Side-chain replacements in a minibinder against an AlpA family regulator

The target is an AlpA family phage regulatory protein from Burkholderiaceae.

Target sequence: MATKAATAQPAGGASLPTPEALPADGFTRWSGLKAFVPFSRETVRKRELEGRFPQRQHLGSERCAAWPNRELHKWFADPQNYRVEA

Starting binder: NNEEEEEEEAKRIIRYLNEYAKINPISWIKAYIEAVEKKKGGELSKKELAEVITKTTRKVFDWYSFFYGASFSEEQKEAVIKLLIKMFLNQ

Structure prediction before any mutation:
């Protein structure tokens, strides 16, 4: 008797996207990022300078700082060991 | 038994998060514990650890939903939270 394969599709989450699916090509400003990190804005800046957090980008002006979602995802993949690549 | 099946599902979800979703909940929890202990100036009690693990694991699932546009059920999230608390408090 063939049953459905034991795929890693949990109940209620059957059609999960791959890690490379949308919306990976966006940016997150501090207002959105603060909900996901255990750091103050100042601590994030210190970690950026040390290469231990993704580098912010200025989108159009110096006042429009945001972090690329793809780099944030790399940090979220392993916050303990993340290092900025050259 | 049902508890063992729930735990095995939680392990599969954690593996899925690591391998396919590229989200490491254990590393998130360690980063949050470190940050909270630094702010407190000392080690967390067992109750405080459970609270940090619960809140952090829910942030993991929130990031998953934000980044991928899909959600786990509340039962699945609770199973993962229970397993992670067990792992951190019983070590």
């Amino acid at each position: 008797m063939a049953t459905k394969a034991a795929t890693a599709q949990p109940a209620g989450g059957a059609s999960l996207p791959t890690p490379e699916a949308l919306p990976a090509d966006g940016f997150t400003r501090w207002s959105g990022l603060k909900a996901f990190v255990p750091f103050s804005r100042e601590t994030v800046r210190k970690r950026e300078l040390e290469g231990r957090f993704p580098q912010r980008q200025h989108l159009g002006s110096e006042r429009c700082a945001a972090w690329p979602n793809r780099e944030l995802h790399k940090w979220f993949a392993d916050p303990q060991n993340y290092r900025v690549e050259a | 038994n049902n508890e063992e099946e729930e735990e095995e599902e939680a392990k599969r979800i954690i593996r899925y998060l690591n391998e396919y979703a590229k989200i490491n909940p254990i590393s998130w929890i360690k980063a949050y514990i470190e940050a909270v202990e630094k702010k407190k100036g000392g080690e967390l009690s067992k109750k405080e650890l459970a609270e940090v693990i619960t809140k952090t694991t829910r942030k993991v699932f929130d990031w998953y939903s934000f980044f991928y546009g899909a959600s786990f059920s509340e039962e699945q999230k609770e199973a993962v939270i229970k397993l992670l608390i067990k792992m951190f408090l019983n070590q």

All structures and binding outcomes here are computer predictions, not measurements.

1. Tyr32Val in binder helix 2 and Phe67Leu in helix 3 together are expected to reduce affinity. Both trade an aromatic ring for a smaller aliphatic group, but neither the start nor this variant docks reliably, so no contact explains the result. The start remains the working design.

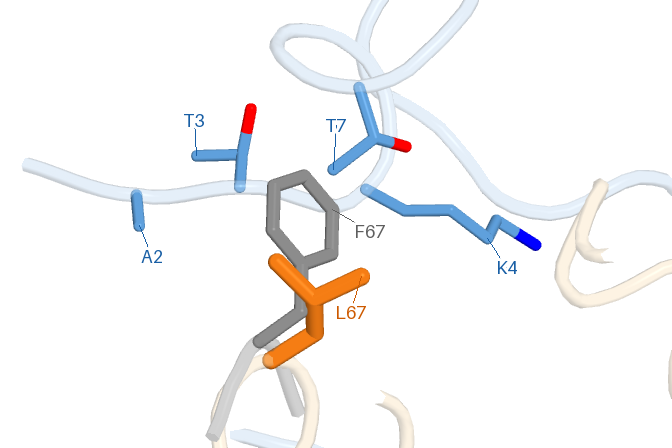
Phe67Leu, with the old binder laid onto the new pose, the old side chain in gray, the new in orange, and target Ala2, Thr3, Lys4 and Thr7 in blue. The close-ups each come from a single predicted structure, whose polar contacts are dashed; the text counts only contacts that most of the models share.

2. With Glu9His in helix 1 and Asp62Leu in helix 3, computed binding goes down. The binder loses negative charge, but its placement is still uncertain and the cause is unclear. Neither replacement is kept.

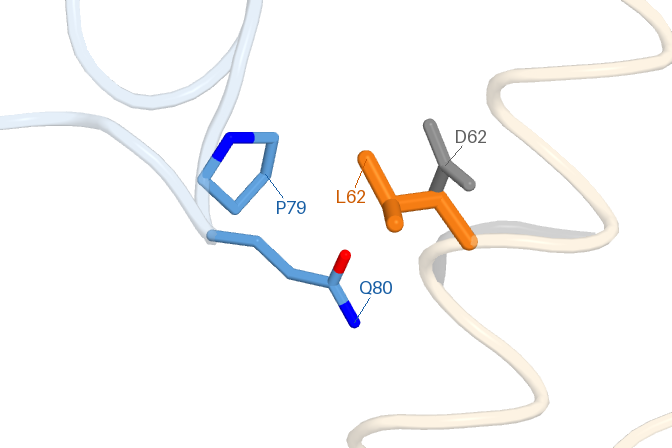
Asp62Leu near target Pro79 and Gln80, with the old binder superimposed on the new pose.

3. Trp63Tyr, in helix 3, makes the modelled interaction weaker. Again there is no dependable complex in which to interpret the smaller ring, and the working design is unchanged.

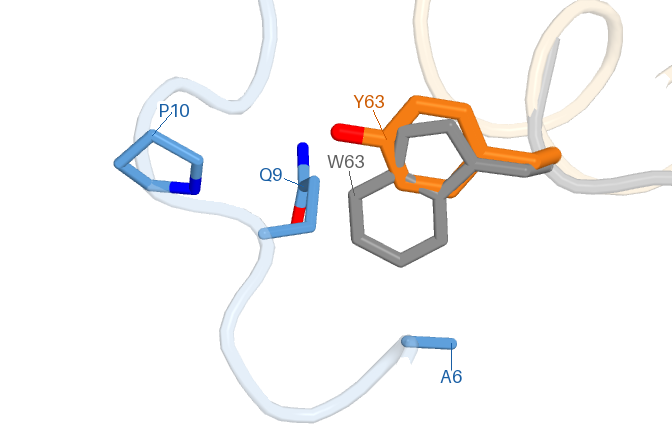
Trp63Tyr near target Ala6, Gln9 and Pro10, with the old binder superimposed on the new pose.

4. Glu8Lys in helix 1 and Ala31Val in helix 2 improve the modelled interface greatly. A defined pose appears, with binder Val31 against target Phe39, Pro79 and Gln80, while binder Lys8 has no lasting contact. Valine's extra methyl groups plausibly fill out this mostly nonpolar patch, although the variant doesn't separate the two replacements. Both enter the working design.

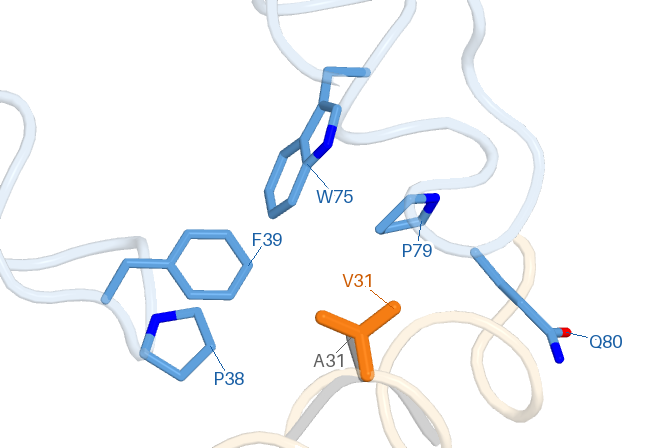
Ala31Val among target Pro38, Phe39, Trp75, Pro79 and Gln80.

5. Trp63Tyr, tried on this new background, is expected to enhance affinity. Either ring lies against target Phe36 and Phe76, but tyrosine adds a hydrogen bond to target His73 as the pose adjusts. The same replacement hurt in variant 3, so its value probably depends on the binder already being seated. Tyr63 is carried forward.

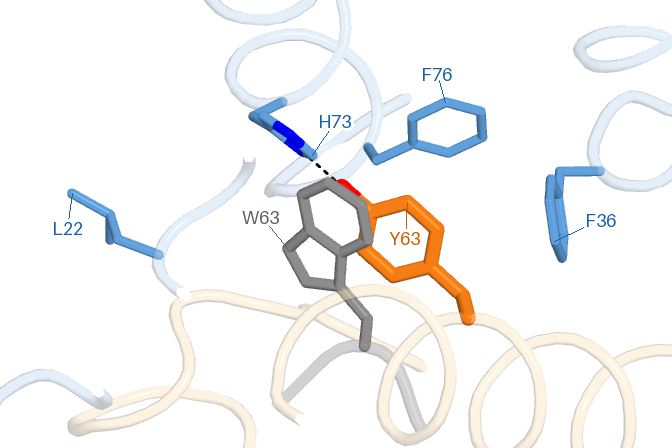
Trp63Tyr with target Leu22, Phe36, His73 and Phe76.

6. Combining Trp28Tyr in helix 2 with Phe67Met in helix 3 sends computed binding sharply down. Binder Trp28 had covered target Phe76 and Pro79 and hydrogen-bonded to the Phe76 backbone, while binder Phe67 rested on target His73. Now the complex has no reliable geometry. Losing the indole's broad face and well-placed donor is a plausible cause, but either replacement could be responsible, and both are dropped.

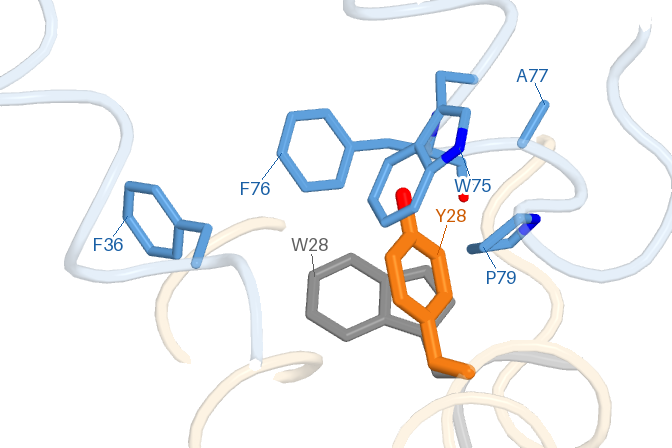
Trp28Tyr overlaid on the earlier pose, beside target Phe36, Phe76 and Pro79.

7. The variant with Tyr20Asp in helix 1 and Val31Ala in helix 2 is expected to be a much weaker binder. Binder position 20 has no persistent target contact with either residue. At binder position 31, alanine keeps target Pro79 but loses Phe39 and Gln80, and the pose moves. That points to lost packing, though aspartate could also unsettle helix 1. The pair is discarded.

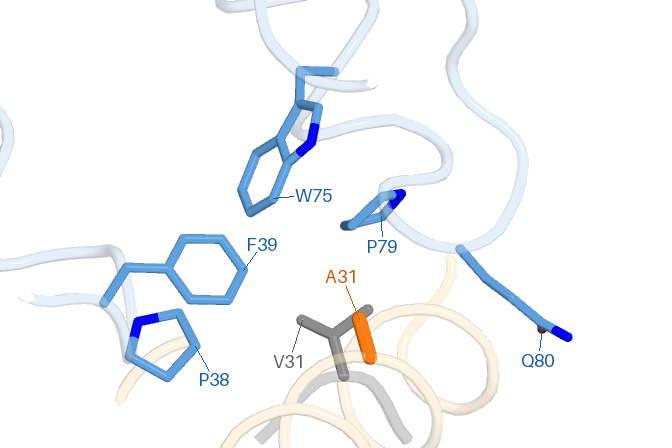
Val31Ala facing target Phe39, Pro79 and Gln80.

8. Asp62Asn, in helix 3, weakens the modelled interaction. The aspartate only grazes target Phe36, and the neutral asparagine finds no regular partner. The binder also shifts, taking its Tyr68 off target Pro19, so the cost may be indirect. Asp62 stays.

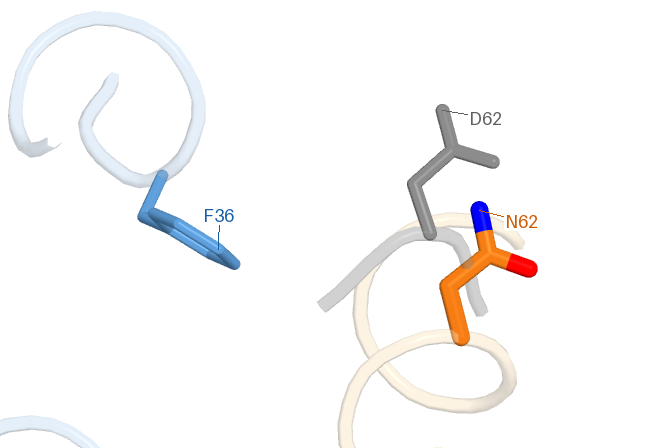
Asp62Asn beside target Phe36.

9. With Ala35Tyr in helix 2, the modelled interface deteriorates. Tyrosine retains alanine's contacts with target Pro38 and Phe39 and also reaches Thr43. The binder repositions, its Tyr64 meeting target Pro17 while its Tyr32 loses a hydrogen bond to the target Val37 backbone. The ring may be too bulky for this close approach, and Ala35 is retained.

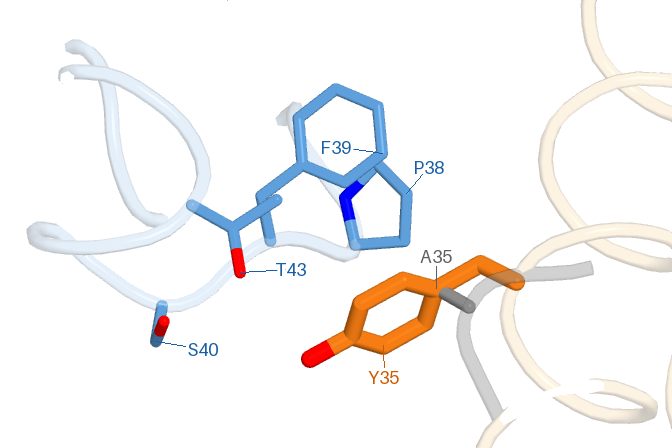
Ala35Tyr with target Pro38, Phe39, Ser40 and Thr43.

10. Tyr20Glu plus Val31Ala is expected to reduce affinity greatly. Binder position 20 again has no stable contact, and Ala31 merely brushes target Pro79 and Gln80. In the altered pose, binder Tyr32 loses its bond to the target Val37 backbone. This echoes variant 7 in suggesting that valine's bulk matters, although both variants also put an acid at position 20. Neither replacement is adopted.

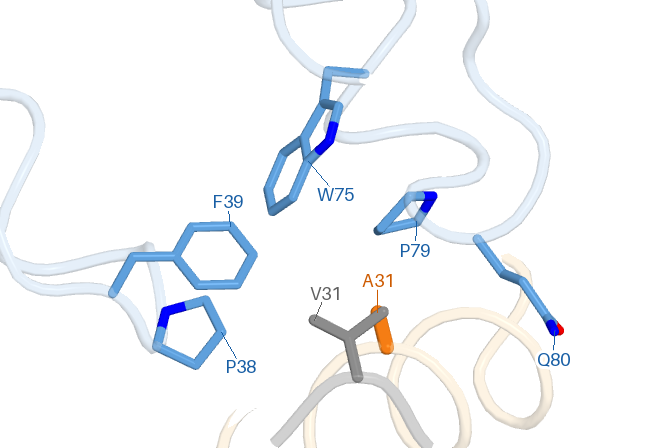
Val31Ala amid target Pro38, Phe39, Trp75, Pro79 and Gln80.

11. Phe67Gln, in helix 3, makes the modelled interaction much stronger. Phenylalanine simply leaned on target His73. Glutamine hydrogen-bonds to that histidine and to the target Leu22 backbone, packs against Leu22, and forms a main-chain hydrogen bond with the target Glu20 backbone. As the pose changes, binder Phe66 gains contact with target Leu22, and binder Tyr63 gives up its bond to His73. The amide likely satisfies polar groups that a phenyl ring cannot. Gln67 joins the working design.

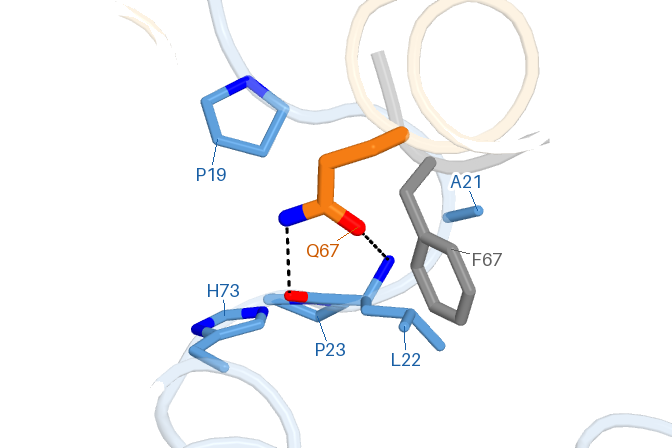
Phe67Gln with target Pro19, Ala21, Leu22, Pro23 and His73.

12. Computed binding falls steeply with Asn24Tyr, in the loop before helix 2. The main-chain hydrogen bond to target Ala77 survives, but the binder moves: its Phe66 leaves target Phe36, and its Gln67 loses both packing and hydrogen bonding with target Leu22. Asparagine often shapes turns and caps helices, so a disturbed loop is one possible explanation. Asn24 is kept.

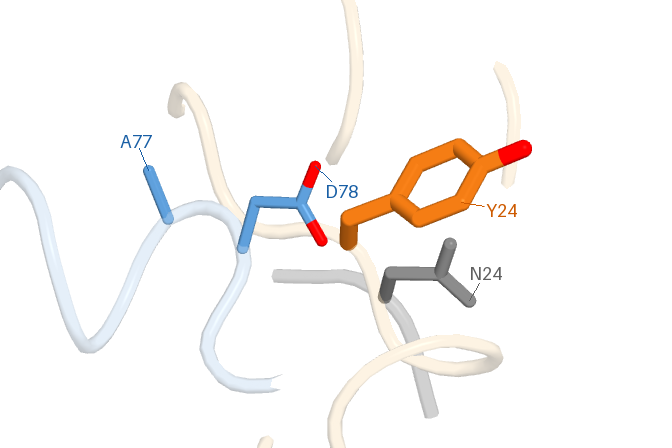
Asn24Tyr next to target Ala77 and Asp78.

13. Tyr68Trp, in helix 3, leaves predicted affinity about the same. Both rings cover target Leu16, Pro17 and Pro19, suggesting room for either aromatic. Binder Tyr20 picks up target Ala14, and binder Gln67 exchanges its target Leu22 contacts for a bond to the Ala21 backbone. Losing those Leu22 contacts is therefore unlikely to explain variant 12 alone. The working design keeps Tyr68.

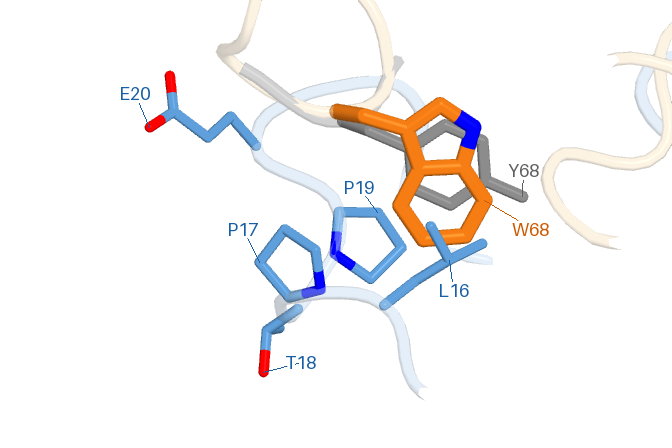
Tyr68Trp along target Leu16 through Glu20.

14. Asn2Leu in helix 1 and Phe66Lys in helix 3 make little difference to computed binding. Binder position 2 doesn't engage the target before or after. Binder Phe66 touched target Ala21, Leu22 and Phe36, whereas lysine keeps only Phe36, perhaps through its methylene chain. The shifted pose also lacks binder Gln67's bond to target Leu22 and binder Tyr68's contact with target Pro17. The contacts don't explain why these losses cost so little, and the pair is not carried forward.

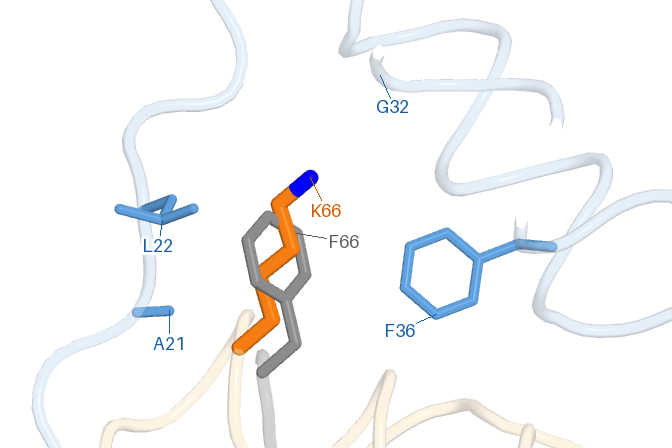
Phe66Lys with target Ala21, Leu22, Gly32 and Phe36.

15. Lys59Glu, in helix 3, is expected to give a far weaker binder. Lysine had donated a hydrogen bond to the backbone of target Ala35. Glutamate cannot do that and would bring negative charge toward a carbonyl oxygen, which may be why the variant has no well-defined pose. Lys59 stays.

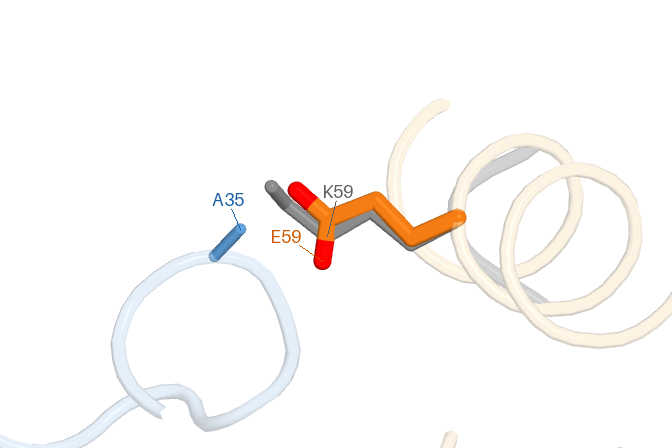
Lys59Glu overlaid on the earlier pose, beside target Ala35.

16. The modelled interaction holds roughly steady with Ala35Thr in helix 2. Threonine sits on target Pro38 and Phe39 as alanine does, though binder Gln67 and Tyr68 lose packing with target Leu22 and Pro17, respectively. Read alongside variant 9, this suggests space for a small branched group but not a large ring. The binder keeps alanine.

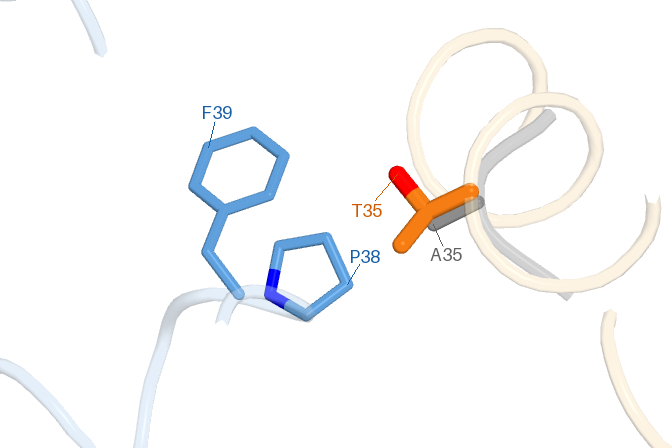
Ala35Thr against target Pro38 and Phe39.

17. Arg12Trp, in helix 1, is expected to leave affinity essentially unchanged. Arginine skims target Ala8, whereas tryptophan lies on target Leu16. In the adjusted pose, binder Tyr16 bonds to the target Pro17 backbone and contacts Pro19, binder Tyr68 trades target Pro17 for Glu20, and binder Gln67 loses its bond to target Leu22. The gains and losses may cancel, and Arg12 remains.

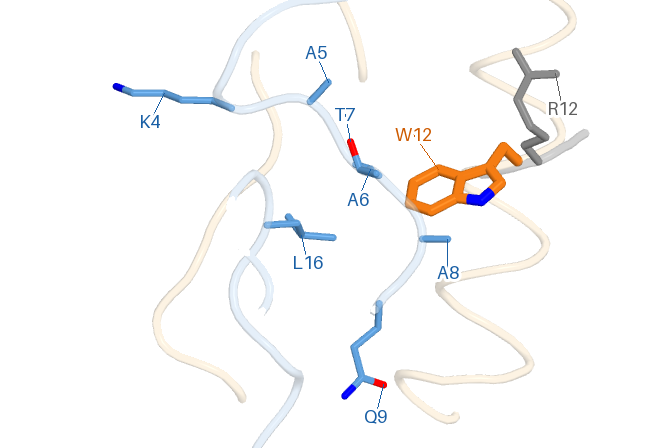
Arg12Trp with target Lys4 through Gln9 and Leu16.

The best design overall is variant 11, which carries Glu8Lys, Ala31Val, Trp63Tyr and Phe67Gln. It has a confidently modelled interface and is predicted to bind far more strongly than the start.

Final binder: NNEEEEEKEAKRIIRYLNEYAKINPISWIKVYIEAVEKKKGGELSKKELAEVITKTTRKVFDYYSFQYGASFSEEQKEAVIKLLIKMFLNQ

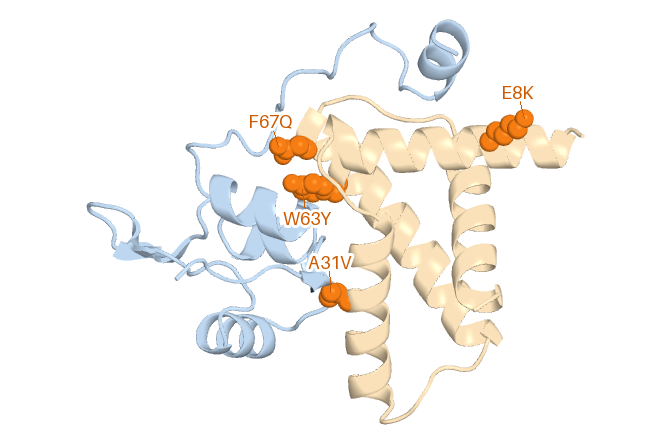
The final complex, with the target in pale blue, the binder in pale orange, and side chains that differ from the start as orange spheres.

The predictions favor a binder that lays helices 2 and 3 across the target's aromatic and proline-rich surface while hydrogen-bonding to its backbone. On helix 2, that means valine at 31 against target Phe39 and Pro79, tryptophan at 28 against target Phe76, and a small residue at 35 against target Pro38. The evidence for positions 28 and 31 comes only from paired replacements.

On helix 3, they favor lysine at 59 as a donor to the target Ala35 backbone, tyrosine at 63 against target Phe36 and Phe76, and especially glutamine at 67 by target Leu22 and His73. Tyrosine or tryptophan serves at 68 over target Leu16, Pro17 and Pro19, and binder position 66 appears tolerant.

The changes to avoid in the binder, going by modelled affinity, are glutamate at 59, a bulky ring at 35, tyrosine in place of loop residue Asn24, asparagine in place of Asp62, and probably shrinking Trp28 or Val31.